User: The target is a DUF433 domain-containing protein from Bacteroidota: MENPFLHIVSDPEILSGKPCIAGTRISVGLIMEWLGTGGTVETIAAKHPLLNAELVMEAIRYAARFAKNEIIIEVQTAA
The starting antibody Fv is: VH: QVQLVQSGAEVKKPGASVKVSCKASGYTFRTQYIHWVRQAPGQGLEWIGYILPGAGWTYYNQKFKNRVTMTRDTSTSTAYMELSRLRSEDTAVYYCARLSIGKDSYSPFLGIWGQGTTLTVSS VL: DIQMTQSPSSLSASVGDRVTITCKASQSITDDLFNSLNWYQQKPGKAPKLLIYAVSNLQSGVPSRFSGSGSGTDFTLTISPVQAEDFATYYCQQTWTLPFTFGAGTKLELK

Predicted starting complex, target first:
Amino acid sequence: MENPFLHIVSDPEILSGKPCIAGTRISVGLIMEWLGTGGTVETIAAKHPLLNAELVMEAIRYAARFAKNEIIIEVQTAA
Amino acid sequence: QVQLVQSGAEVKKPGASVKVSCKASGYTFRTQYIHWVRQAPGQGLEWIGYILPGAGWTYYNQKFKNRVTMTRDTSTSTAYMELSRLRSEDTAVYYCARLSIGKDSYSPFLGIWGQGTTLTVSS
Amino acid sequence: DIQMTQSPSSLSASVGDRVTITCKASQSITDDLFNSLNWYQQKPGKAPKLLIYAVSNLQSGVPSRFSGSGSGTDFTLTISPVQAEDFATYYCQQTWTLPFTFGAGTKLELK
Repeated sequence: MENPFLHIVSDPEILSGKPCIAGTRISVGLIMEWLGTGGTVETIAAKHPLLNAELVMEAIRYAARFAKNEIIIEVQTAA
Repeated sequence: QVQLVQSGAEVKKPGASVKVSCKASGYTFRTQYIHWVRQAPGQGLEWIGYILPGAGWTYYNQKFKNRVTMTRDTSTSTAYMELSRLRSEDTAVYYCARLSIGKDSYSPFLGIWGQGTTLTVSS
Repeated sequence: DIQMTQSPSSLSASVGDRVTITCKASQSITDDLFNSLNWYQQKPGKAPKLLIYAVSNLQSGVPSRFSGSGSGTDFTLTISPVQAEDFATYYCQQTWTLPFTFGAGTKLELK
């Protein structure tokens, strides 16, 4: 099965391995908090040069699998 | 130890192309951005662009957009930068560098650099 | 694109001096989360080496005589006291927006 989350990275040295957008300290959880507090895909994407709308939507899809109780979520890991 | 080792010096004529390699070791290649920066003789640093090796995702400085291509081979942990339609102004040292993030900061930096590849374009 | 203006372009100093190098961005590059200014040192024939990230954070292994400060558009690298090994060229870099950009450099020379 292909990994649909190519830009979600878990690095044990960054936020204790929380899933983050590649090259950033911006976790999927933080993106969800920004959405929940009035952010839009566009305003969130503008917060960091390594974010864009596609990445914000990738984070949303990643988070949505937990809410749907889907069994397997694959991310790239940093060693 | 984390390191980036670049290919050797190149001499080219105007109009040719060059492809510089950057072999990474000591870390997970797929998950860390590789940036490319050049420096003409006696001049400052100029940012060219980046690649994320896992996805192959790239961004090019507009100055180079129609002449630069960045690729990688994940099986050999090697990033590549190709510059086409070379001019004498492209004479420079070309560096690859790995993007890093501090433990306590949201802002990135270029923490690990290759040794540089000298390109000479002479007519 | 964000332009980074360094001053001075060069300066001379003696060992033991206090040296200040400035970097100005064409627009603000800091806010409450992001401090998107880095400082690099480069010696002839060598790759740049990170000194300070995120305005004021000293990279591991860099001596405490280096310090960084600033916010908004105005940033400063201070070396005090200058040592013999500090004669080099210094570059600031913004990482606020793509393309990332560097200052033109400041060459620190022995007086």
Where do they meet?

Model: Mostly on target loops, around H7, A22 to I26, and H48 to L50, with helical W34 and L55 alongside. All structures and binding outcomes here are computed predictions, not measurements. Numbering is sequential along each chain; antibody residues are marked VH or VL, and unmarked residues are the target's.

User: What comes of D to T at VH position 104, L to I at VL position 33 and L to T at VL position 98?

Model: VH D104 grazes R25, VL L33 rests on W34, and VL L98 on P49. Predicted affinity is lower, so the start remains the working design. The variant has no reliable pose, leaving the cause open.

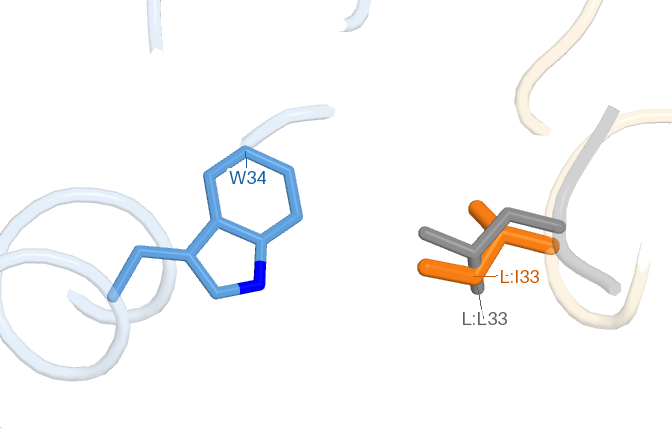
L to I at VL position 33 near W34, with the old side chain gray, the new orange and target residues blue. In every panel, a dashed line is a polar contact in that particular model; the description keeps to bonds found in a majority of the models.

User: And in VH, G to L at position 54, G to E at 102 and S to Q at 105?

Model: VH G54 has no steady partner, the VH G102 backbone hydrogen-bonds to R25, and VH S105 brushes R25. Predicted affinity is about the same, and nothing is kept. VH L54 reaches L6, but backbone bonds from VH 102 to R25 and VH Y106 to H48 disappear, so gains and losses may cancel.

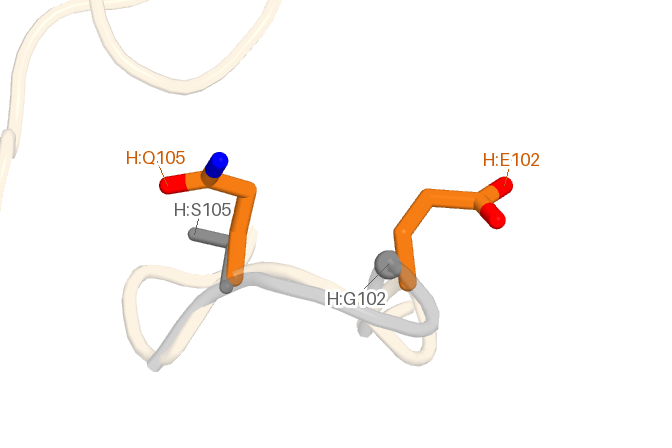
G to E at VH position 102 and S to Q at VH position 105.

User: What about L to T at VH position 99?

Model: The leucine lies against G23. With threonine, predicted affinity is higher, and this becomes the working design. VH T99 meets L50, and although contacts with A22 are lost, VH T31, VH Y33 and VH Y50 gain hydrogen bonds to the backbones of G23, L50 and P49, respectively. The smaller residue probably lets its neighbours settle against these loops.

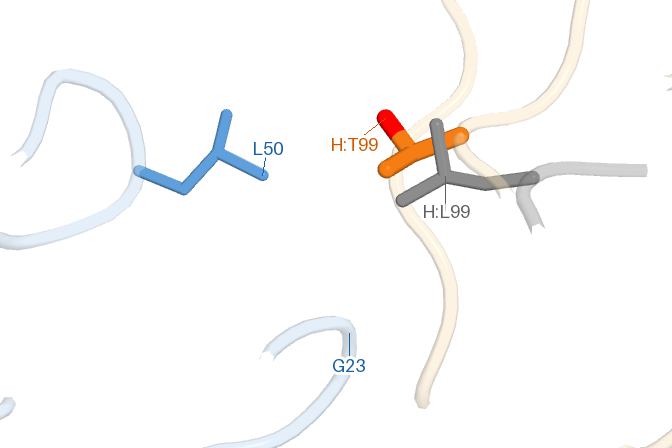
L to T at VH position 99, with G23 and L50.

User: How about Y to F at VH position 33, Y to L at VH position 106 and L to N at VL position 98?

Model: VH Y33 bonds to the L50 backbone, VH Y106 lies across R25, I26 and L30, and VL L98 touches P49. The variant has higher predicted affinity, so all three substitutions carry forward. VH F33 contacts G23 and L50 without that bond, VH L106 trades L30 for W34, and VL N98 adds a hydrogen bond to the P49 backbone. The amide's bond and the leucine's nonpolar fit may both help, but neither is isolated.

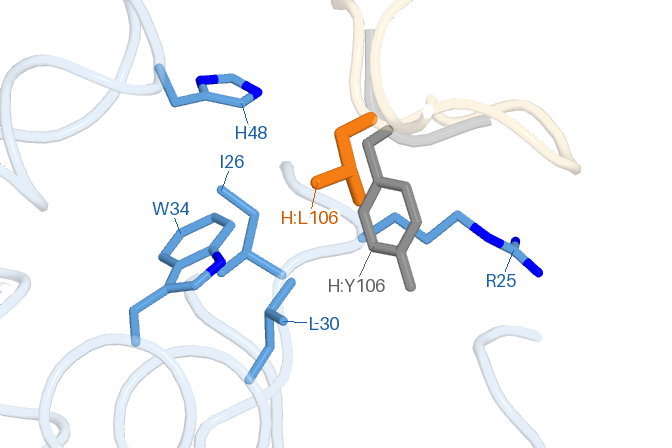
Y to L at VH position 106, among R25, I26, L30, W34 and H48.

User: What of W to M at VH position 57, G to M at VH position 102 and N to I at VL position 98?

Model: VH W57 covers H7, E54 and L55, while VH G102 bonds to R25 and VL N98 to P49. Predicted affinity is far lower, and the working design stands. VH M57 keeps the same partners, but both bonds vanish, as does the one from VH Y50 to P49. Those losses plausibly contribute, though no single substitution can be blamed.

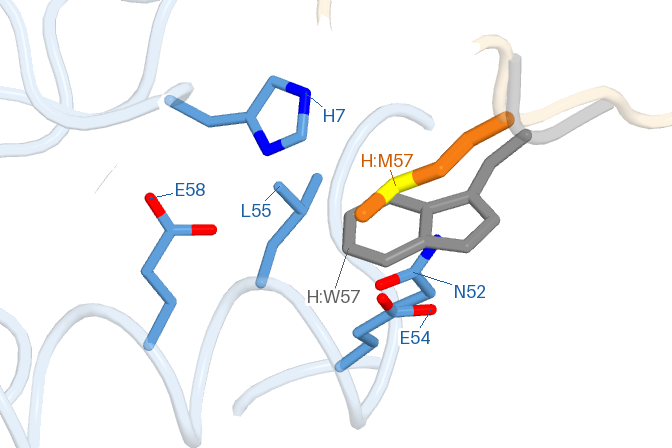
W to M at VH position 57, near H7, E54 and L55.

User: And in VH, W to R at position 57, T to Y at 99 and G to W at 102?

Model: VH W57 and VH G102 have the partners just described, and VH T99 now only skims G23 and L50. This set is dropped for lower predicted affinity. VH R57 bonds to the L50 backbone, VH Y99 meets L50, and VH W102 reaches E13 and I14. However, the pose shifts and VH T31 leaves V9 and A22, perhaps displaced by the added bulk.

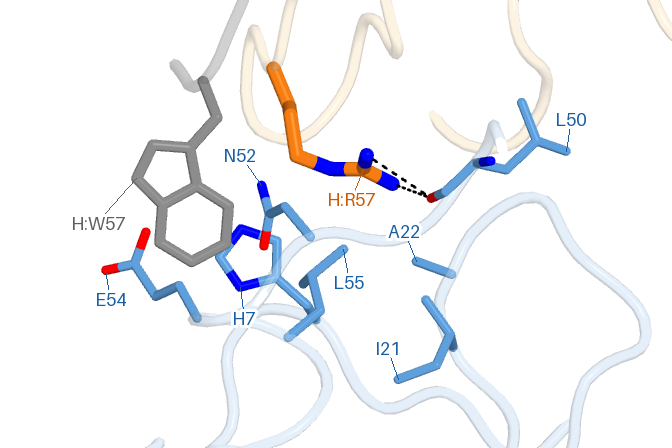
W to R at VH position 57, with H7, L50, E54 and L55.

User: What does A to S at VH position 55 do?

Model: The alanine's backbone hydrogen-bonds to H7. Serine gives much lower predicted affinity. That bond survives, but VH W57 moves off H7 and E54 onto L50, suggesting that even an added hydroxyl can unsettle the nearby ring.

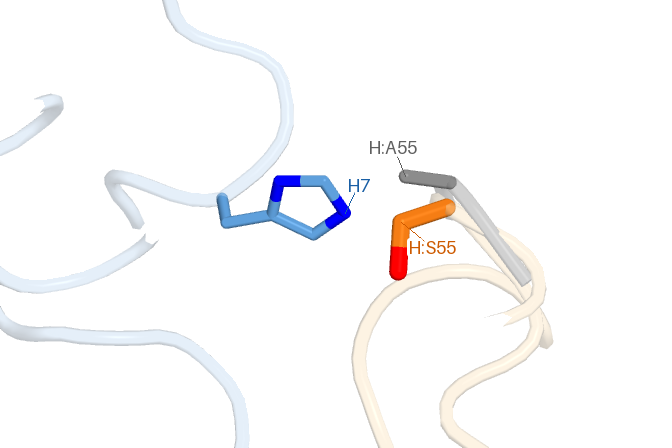
A to S at VH position 55, beside H7.

User: And L to E at VH position 106?

Model: The leucine nestles against R25, I26 and W34, its backbone bonded to H48. Predicted affinity comes out lower. Glutamate keeps all but the W34 contact; a charge probably suits this largely nonpolar patch poorly, despite R25.

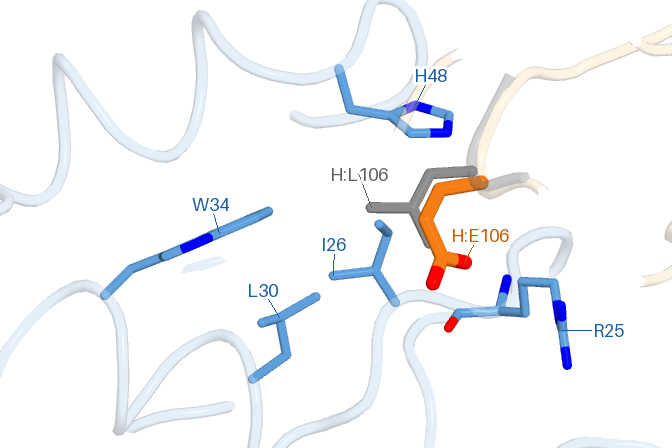
L to E at VH position 106, among R25, I26, W34 and H48.

User: How does Y to W at VH position 50 fare?

Model: The tyrosine sits on P49 and L50 and bonds to the P49 backbone. Tryptophan lowers predicted affinity. It retains the bond and the L50 contact but no longer packs against P49, so the larger ring may fit less closely.

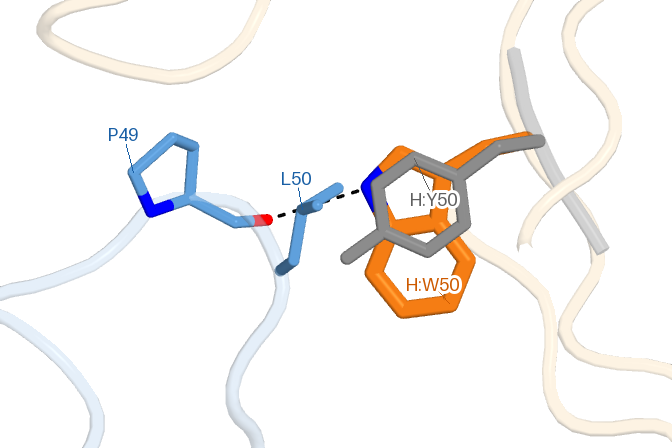
Y to W at VH position 50, with target P49 and L50.

User: And Y to L at that position?

Model: The same tyrosine contacts are at stake, and predicted affinity is far lower. Leucine only grazes target L50, and its side chain cannot hydrogen-bond to P49. The position seems to need both reach and a donor.

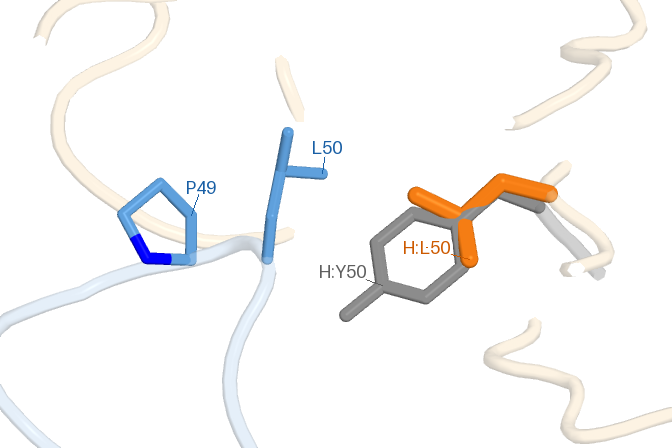
Y to L at VH position 50, with target P49 and L50.

User: What about F to E at VL position 100?

Model: The phenylalanine leans on P49. Predicted affinity is much lower with glutamate. No dependable pose emerges, but exchanging an aromatic face for a charge beside proline's nonpolar ring is likely costly.

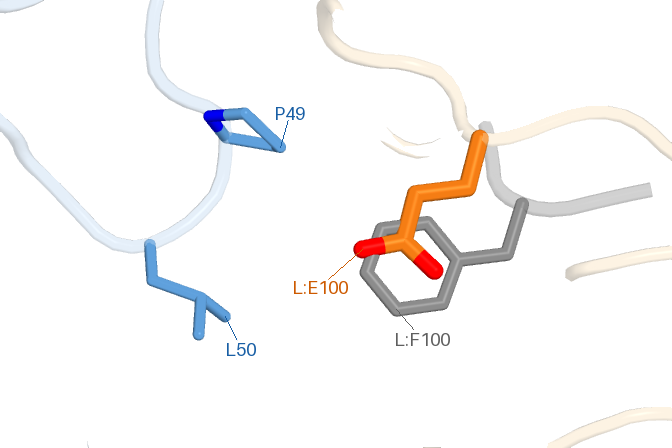
F to E at VL position 100, near P49 and L50.

User: What follows from W to D at VH position 57, T to F at VH position 99 and N to W at VL position 98?

Model: VH W57 spans H7, E54 and L55, VH T99 skims G23 and L50, and VL N98 bonds to P49. Together the substitutions give far lower predicted affinity. The pose is too uncertain for contacts to explain why.

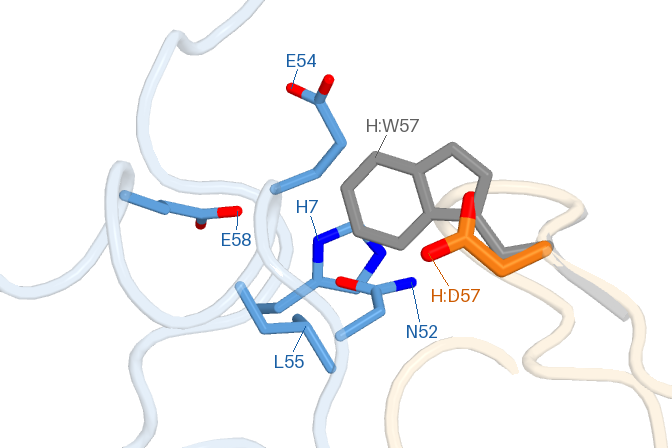
W to D at VH position 57, laid onto the working design's pose near H7, E54 and L55.

User: And W to D at VH position 57 alone?

Model: This replaces only the ring over H7, E54 and L55. Again, predicted affinity is far lower. Aspartate hydrogen-bonds to N52, which apparently cannot make up for tryptophan's broad packing.

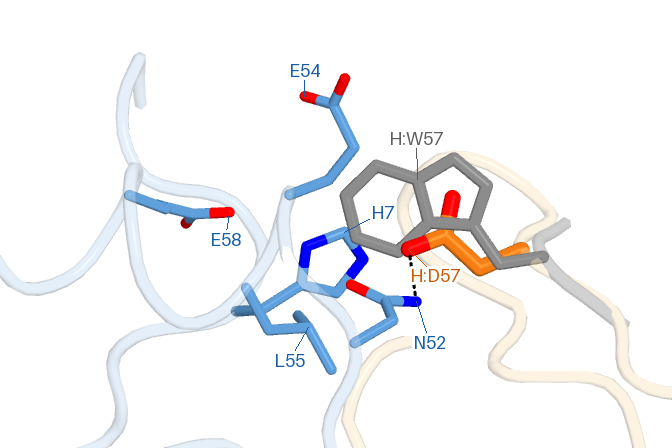
W to D at VH position 57, with H7, N52, E54 and L55.

User: In VH, what about F to Y at position 33, A to I at 55 and L to M at 110?

Model: VH F33 touches G23 and L50, VH A55 bonds to H7, and VH L110 has no stable target contact. The result is much lower predicted affinity. VH Y33 regains its L50 bond, but VH I55 meets H7 without bonding, and VH W57 leaves H7 and E54. The resemblance to the serine variant points tentatively to VH position 55.

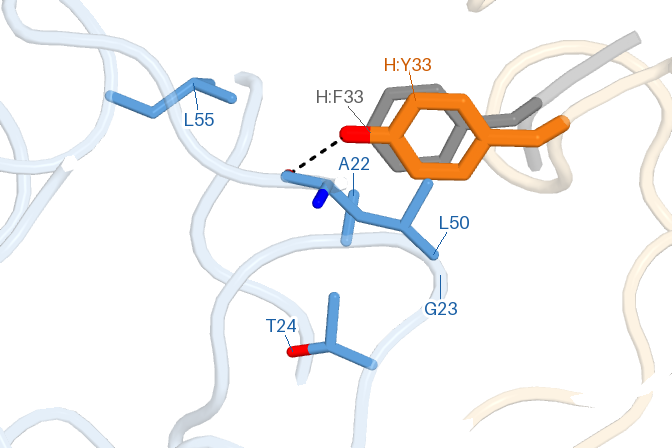
F to Y at VH position 33, near G23 and L50.

User: And in VH, T to V at position 31, F to Y at 33 and I to Y at 101?

Model: VH T31 touches V9 and A22 and bonds backbone to backbone with G23. VH F33 meets G23 and L50, and VH I101 covers I14, G23 and T24. Predicted affinity is essentially unchanged, so the working design stays. Valine preserves threonine's contacts, and the tyrosines bond to the L50 and G23 backbones. Possibly offsetting this, VH G102 loses its R25 bond and VH L106 leaves I26 and W34.

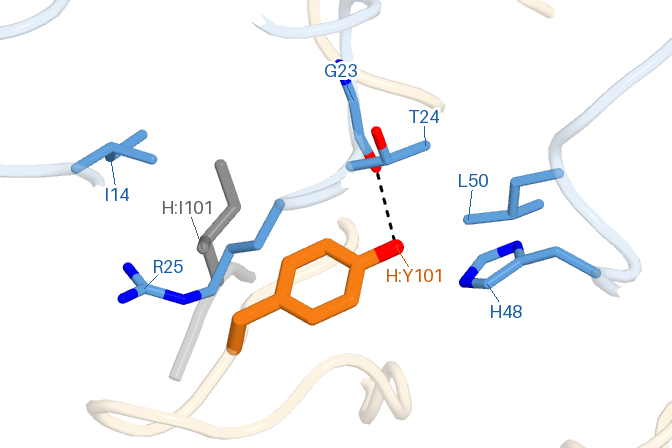
I to Y at VH position 101, with I14, G23, T24 and R25.

User: Which design is best overall?

Model: The one carrying VH F33, VH T99, VH L106 and VL N98: VH: QVQLVQSGAEVKKPGASVKVSCKASGYTFRTQFIHWVRQAPGQGLEWIGYILPGAGWTYYNQKFKNRVTMTRDTSTSTAYMELSRLRSEDTAVYYCARTSIGKDSLSPFLGIWGQGTTLTVSS VL: DIQMTQSPSSLSASVGDRVTITCKASQSITDDLFNSLNWYQQKPGKAPKLLIYAVSNLQSGVPSRFSGSGSGTDFTLTISPVQAEDFATYYCQQTWTNPFTFGAGTKLELK
Its predicted affinity is far higher than the start's, with moderate confidence in the modelled interface.

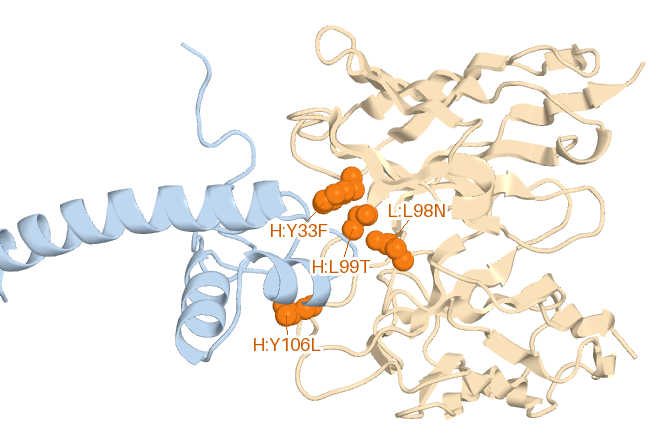
The whole complex, target pale blue and binder pale orange, with substituted side chains as orange spheres.

User: What does this target want from a binder?

Model: The predictions favor nonpolar packing combined with hydrogen bonds to the target's loop backbones. Around P49 and L50, that means tyrosine at VH 50 and aromatic rings at VH 33 and VL 100, with a small threonine at VH 99. Near H7, they favor tryptophan at VH 57 and alanine at VH 55. Leucine at VH 106 against I26 and W34, and asparagine at VL 98 on P49, look suitable, though their gain comes within a group of substitutions.

They disfavor acidic residues at VH 57, VH 106 and VL 100, serine and probably bulkier residues at VH 55, and tryptophan or especially leucine at VH 50. An extra hydrogen bond is not expected to help when it costs established packing.